Side-chain replacements in a nanobody against a Prauserella repeat protein

The target is a putative repeat protein of the TIGR04042 family from Prauserella, or possibly one domain of it.

Target sequence: MPEVYFHVRWPDGVSRRFYSPSTVIEEHLRTGGRYRIGDFLERTRAALVVASERVAAVHGFPCGRAAATVVALDDLATDLPADAAVLVERFDR

Starting nanobody, numbered sequentially along the chain like the target: QVQLVESGGGLVQAGGSLRLSCAASGSISITSTRGWYRQAPGKQRELVAAIYFMDIIRYADSVKGRFTLSRDNAKNTVYLQMNSLKPEDTAVYYCNVDRYSGYWGQGTQVTVSS

All structures and binding effects described here are computed predictions, and none has been measured.

The first step makes two replacements in the binder, R58→A in CDR2 and R99→W in CDR3. R58 lies against the target's V71 and forms a salt bridge with D75, while R99 hydrogen bonds to T78. Once these replacements are made, the predicted interaction is severely undermined, and the starting sequence remains the working design. The variant cannot be placed reliably on the target. Losing two positive charges beside an acidic stretch of helix is a plausible cause, though their effects cannot be separated.

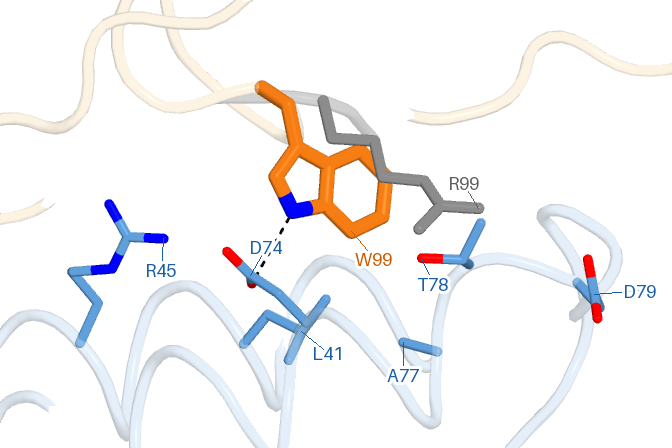
R99→W near the target's D74, A77 and T78, with the old side chain in gray, the new one in orange and target residues in blue. Each close-up shows one of several predicted models, with close polar atoms joined by dashes; the description keeps to bonds found in a majority of the models.

Next comes Y100→S in CDR3. The tyrosine rests against the target's I37, G38, L41 and A82 and hydrogen bonds to the backbone of A77 and L80. The variant is predicted to perform far worse than the working design and is dropped. No dependable binding geometry emerges, which suggests that, in this sequence, the ring is an anchor that a small serine cannot replace.

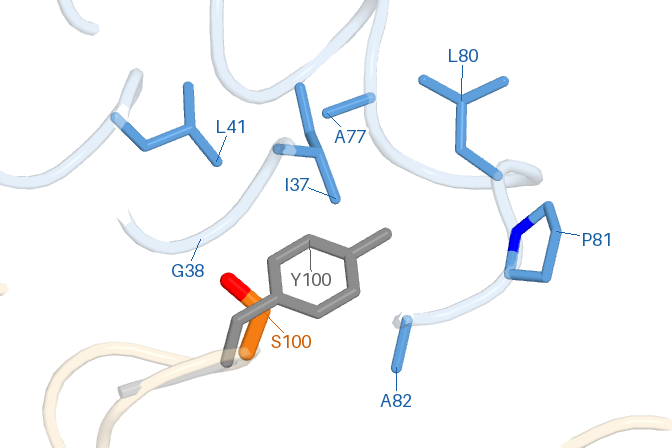
Y100→S laid onto the earlier design's pose, with the target's I37, G38, L41, A77, L80 and A82.

In CDR1, T31→S removes a methyl group from a residue that touches the target's V49. The predicted bond with the target is stronger, and the variant becomes the working design. S31 keeps V49 and also reaches R45. Elsewhere, the binder's F53 gains the target's S52, and R99 loses its hydrogen bond to the backbone of T78. The smaller side chain may let the loops settle a little differently against the R45 helix.

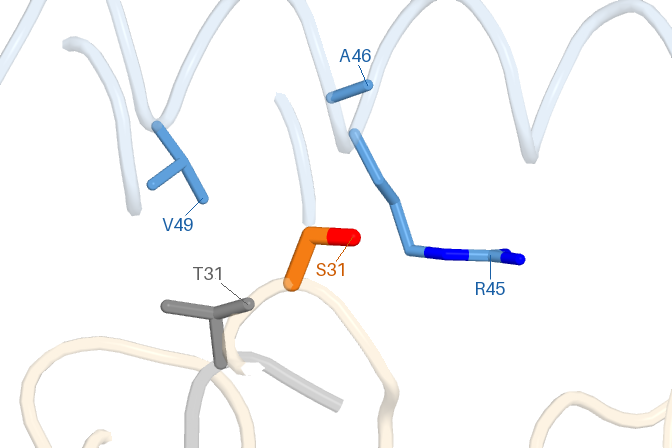
T31→S beside the target's R45, A46 and V49.

The following step combines S31→N, M54→G and R99→I. S31 touches the target's R45 and V49, and M54 in CDR2 covers P62, C63, G64 and A67. R99 at this point has a salt bridge to D74 and a hydrogen bond to T78. With these replacements, the modelled interaction is badly weakened, so none is kept. The complex has no well-defined arrangement. Isoleucine cannot make the arginine's polar contacts, but either of the other changes could share the blame.

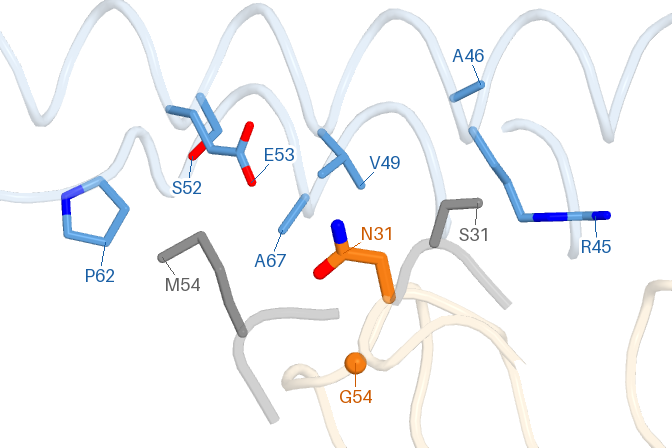
M54→G and S31→N laid onto the earlier design's pose, with the target's R45, V49, P62 and A67.

Y52→N changes a CDR2 residue that lies across the target's V70, V71 and D74 and hydrogen bonds to D74. This variant is predicted to do far worse than the working design and is set aside. N52 retains only V70. The neighbouring F53 gains the target's L48 but loses S52, A66 and A67, while the binder's I56 picks up A67 and R58 picks up D74. Asparagine is probably too short to cover the valines and reach the aspartate, as the tyrosine does with its ring and hydroxyl.

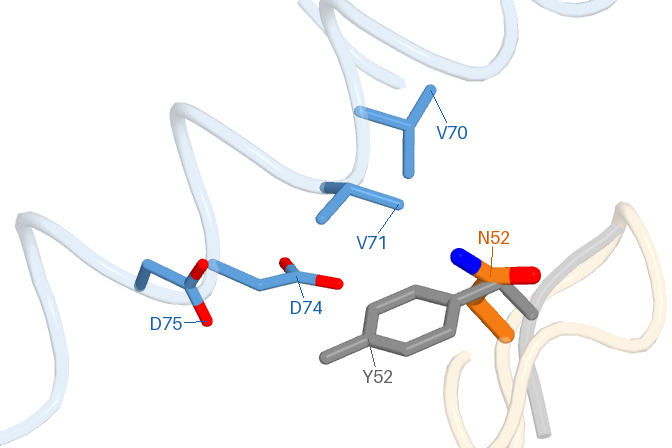
Y52→N against the target's V70, V71, D74 and D75.

The next step pairs I56→V in CDR2 with D98→N in CDR3. I56 only grazes the target's A67 and V71, and D98 forms a salt bridge with R45. The computed bond with the target is stronger, and both replacements enter the working design. V56 is as lightly engaged as the isoleucine was, and N98 stays against R45 with a hydrogen bond in place of the salt bridge. The binder's S31 exchanges its packing against R45 for a backbone hydrogen bond, and R99 regains the T78 backbone. Removing a negative charge may suit this partly acidic face, although the step does not isolate either replacement.

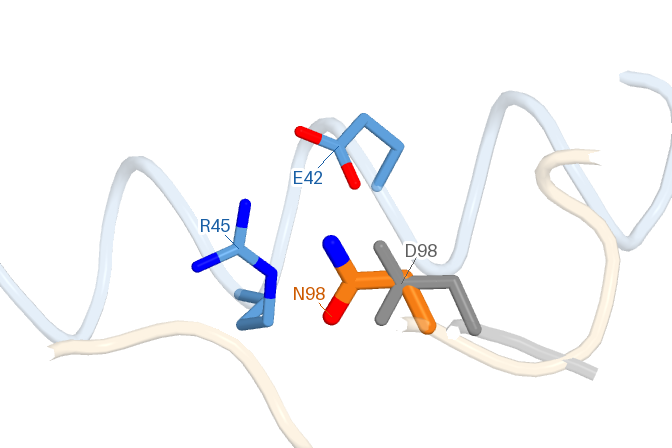
D98→N beside the target's E42 and R45.

Y100→S is now tried in this background, where the tyrosine still contacts the target's I37, G38, L41 and A82 and the backbone of A77 and L80. Once it is made, the predicted interaction is strengthened, and the serine is carried forward. S100 merely brushes A77 and T78. The binder's R99 now lies against D74 and forms a salt bridge with D75, and V56 closes on A67, while S31 loses its hydrogen bond and M54 loses C63 and G64.

The same replacement was very costly in the starting sequence, so its effect depends on context. The intervening changes may allow a shifted fit that no longer needs the tyrosine, but the contacts do not fully explain the reversal.

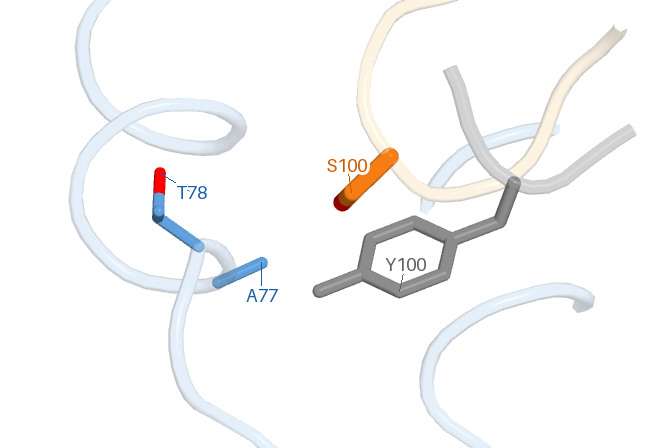
Y100→S near the target's A77 and T78, with the old binder laid onto the new pose.

F53→W enlarges the CDR2 ring that sits among the target's L48, V49, S52, A66, A67 and V70, between two helices. The variant performs far worse in prediction, and phenylalanine stays. W53 touches the very same residues, so the contacts alone offer no explanation. My inference is that the larger indole fits this mostly nonpolar groove less well.

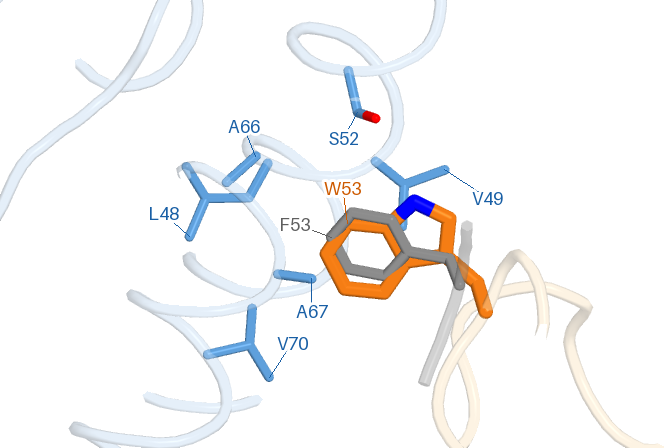
F53→W among the target's L48, V49, S52, A66, A67 and V70.

Then I30→S, M54→G and R58→K are made together. I30 in CDR1 has no persistent contact, M54 now touches the target's S52 and P62, and R58 lies against V71 with its salt bridge to D75. The predicted bond is stronger than in the working design, which takes on all three replacements. S30 remains uninvolved, and G54 just skims P62. K58 keeps V71 and the salt bridge and also packs against D75, while Y52 loses its packing against D74 but keeps the hydrogen bond. No single replacement can be credited. Still, the methionine looks dispensable here, and lysine supplies the charge that D75 pairs with.

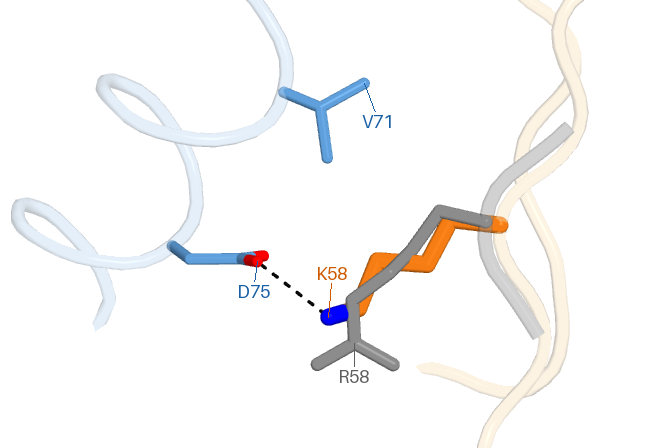
R58→K beside the target's V71 and D75.

The next step joins T33→V in CDR1 with F53→W. T33 makes only glancing contact with the target's R45, and F53 occupies the groove between V49 and V70. With both in place, the modelled interaction is greatly undermined, and the pair is discarded. V33 has no lasting contact, and the binder's K58 loses its packing against D75. W53 keeps the groove contacts and adds a hydrogen bond to the target's S52. Tryptophan was costly on its own earlier, which makes it the likelier culprit, though the valine may contribute.

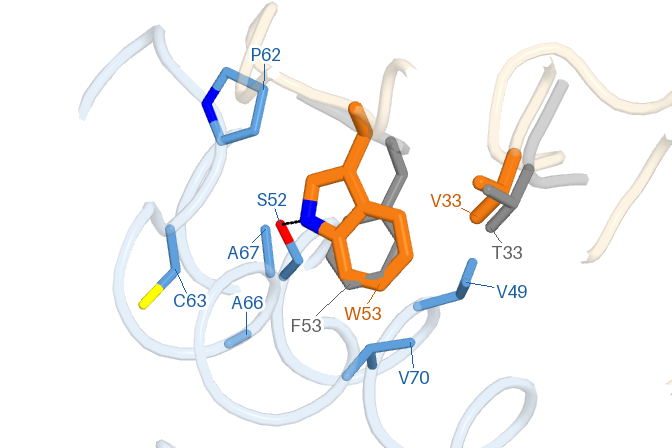
F53→W and T33→V, with the target's V49, S52, A66, A67 and V70.

N98→Y puts an aromatic ring where the asparagine rests against the target's R45. The variant is predicted to fare far worse than the working design and is not kept. Its position on the target is too uncertain to assign contacts. Tyrosine can stack with arginine in principle, but a site that has held aspartate and asparagine may lack room for it.

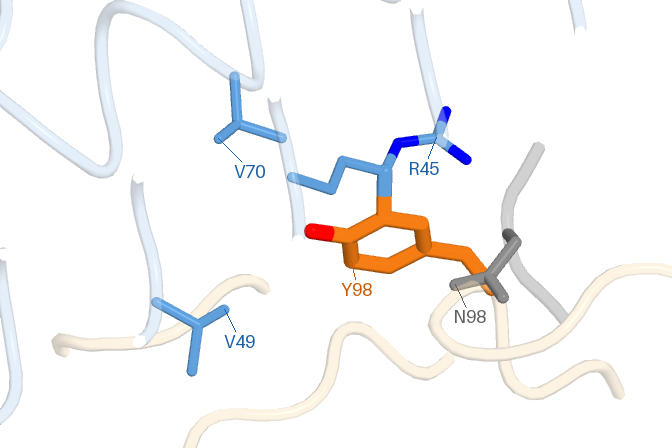
N98→Y near the target's R45, V49 and V70.

Y52→N is then made in the current working design, where the tyrosine covers the target's V70 and V71 and hydrogen bonds to D74. The predicted bond is much weaker, so tyrosine is retained. N52 turns to A67, touching it and hydrogen bonding to its backbone, while the binder's V56 gains V71 and S31 gains R45. These additions apparently cannot make up for losing the ring and its link to D74, in agreement with the earlier asparagine variant.

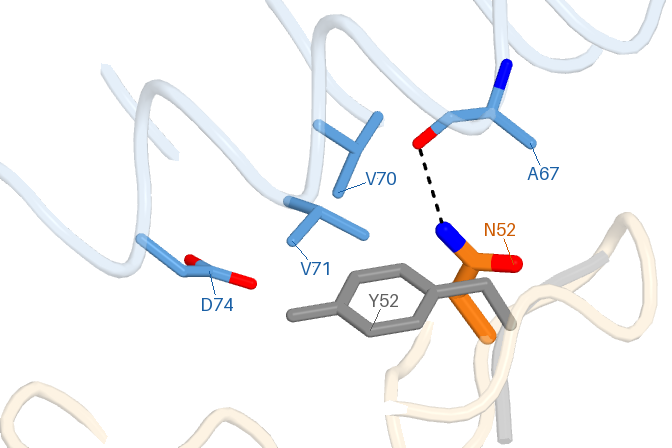
Y52→N with the target's A67, V70, V71 and D74.

V56→I restores the original residue at a position where valine touches the target's A67. The predicted interaction is preserved at about the same level, and the working design keeps valine. I56 touches A67 too, so the extra carbon seems to matter little. This hints that D98→N drove the earlier paired gain, although the background has changed since then.

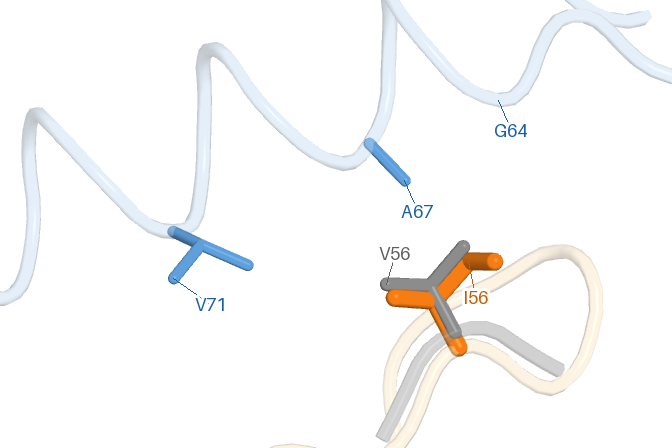
V56→I beside the target's G64, A67 and V71.

Another step combines Y52→R, K58→R and R99→K. All three binder residues face one target helix: Y52 at V70, V71 and D74, K58 at V71 and D75, and R99 at D74 and D75. The computed performance falls far below that of the working design, and the variant is dropped. No trustworthy model of the complex is obtained. Arginine at 58 was tolerated before, so I suspect the loss of the tyrosine most, but the shorter lysine at 99 may also matter.

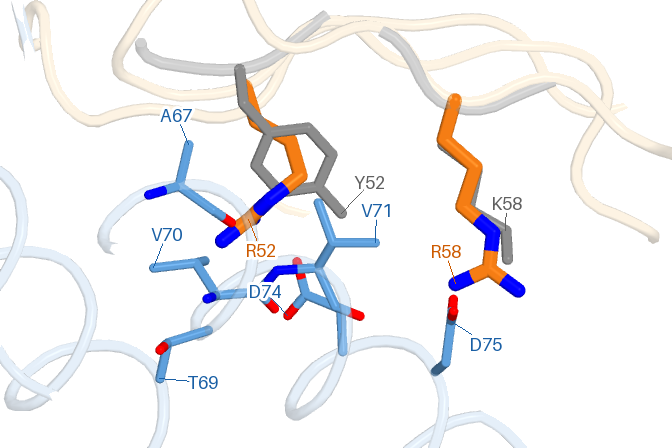
Y52→R and K58→R laid onto the earlier design's pose, with the target's V70, V71, D74 and D75.

N98→S shortens the side chain that lies against the target's R45. The expected bond is weaker than in the working design, so asparagine stays. S98 makes no sustained contact with the target. Taken with the tyrosine result, this suggests that the position needs enough length to reach R45 without much bulk.

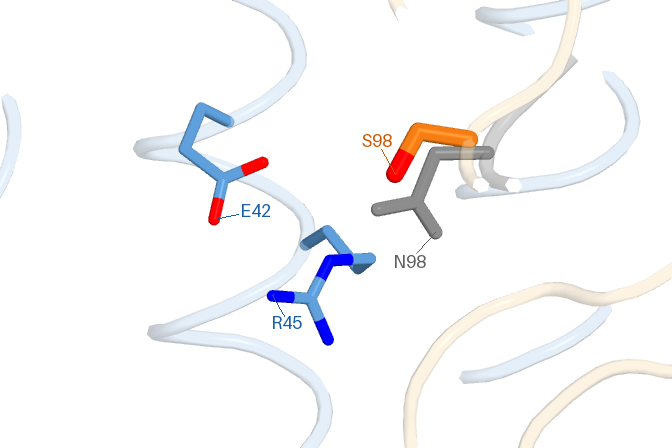
N98→S near the target's E42 and R45.

S32→R in CDR1 is next combined with R99→Y. S32 sits at the fringe of the target's R45, while R99 lies along D74 and forms a salt bridge with D75. Once these replacements are made, the predicted interaction is sharply undermined, and neither is adopted. The variant finds no convincing placement. It removes a positive charge from beside the aspartates and adds one near R45, and either could be unfavorable.

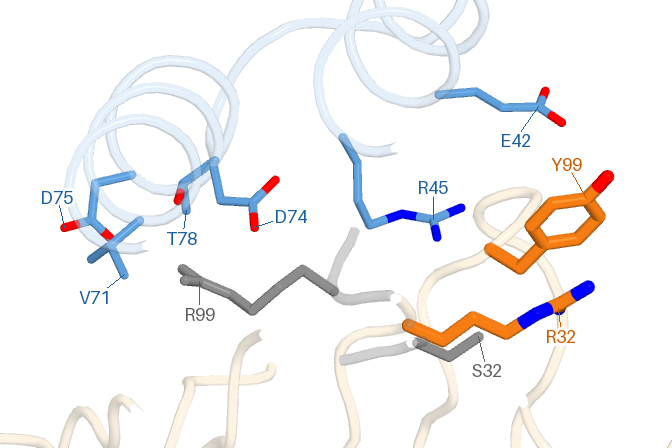
R99→Y and S32→R laid onto the earlier design's pose, with the target's R45, D74, D75 and T78.

F53→W is tried alone in the present background, with the phenylalanine still among the target's L48, V49, S52, A66, A67 and V70. The variant is predicted to perform far worse than the working design, which is left unchanged. W53 keeps all those neighbours and hydrogen bonds to the target's S52. The loss therefore occurs without T33→V, and it probably reflects a poor fit that the added hydrogen bond does not offset.

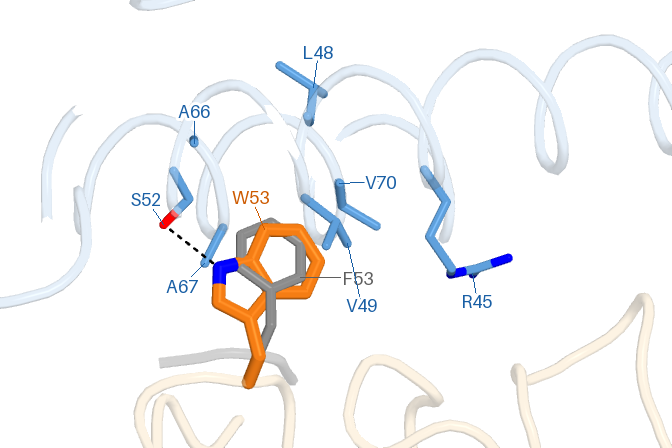
F53→W with the target's L48, V49, S52, A66, A67 and V70.

The best design overall carries I30→S, T31→S, M54→G, I56→V, R58→K, D98→N and Y100→S. It is predicted to bind far better than the starting nanobody, and its interface is modelled with confidence.

Final sequence: QVQLVESGGGLVQAGGSLRLSCAASGSISSSSTRGWYRQAPGKQRELVAAIYFGDVIKYADSVKGRFTLSRDNAKNTVYLQMNSLKPEDTAVYYCNVNRSSGYWGQGTQVTVSS

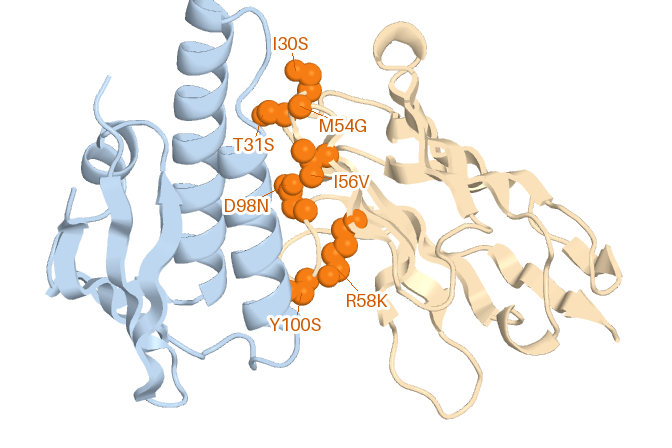
The whole final complex, with the target in pale blue, the binder in pale orange and side chains that differ from the start as orange spheres.

The predictions favor a binder built around two aromatic residues in CDR2. Position 53 wants phenylalanine in the groove lined by the target's L48, V49, S52, A66, A67 and V70, and position 52 wants tyrosine to cover V70 and V71 and hydrogen bond to D74. Beside them, the target's D74 and D75 favor positive partners, with lysine or arginine at binder position 58 and arginine at 99, although those two positions were only ever changed in combinations. On the other helix, the predictions favor a small serine at 31 against V49 and a mid-sized polar asparagine at 98 against R45. Position 56 accepts valine or isoleucine against A67, and positions 54 and 100 can be small once the rest of the interface supports it.

The predictions argue against tryptophan at 53, asparagine at 52, and either tyrosine or serine at 98, as well as combinations that give up R99. They also show that a fuller set of contacts need not mean a better design, since an added hydrogen bond does not rescue W53 and the well-connected Y100 is, in the later background, better replaced.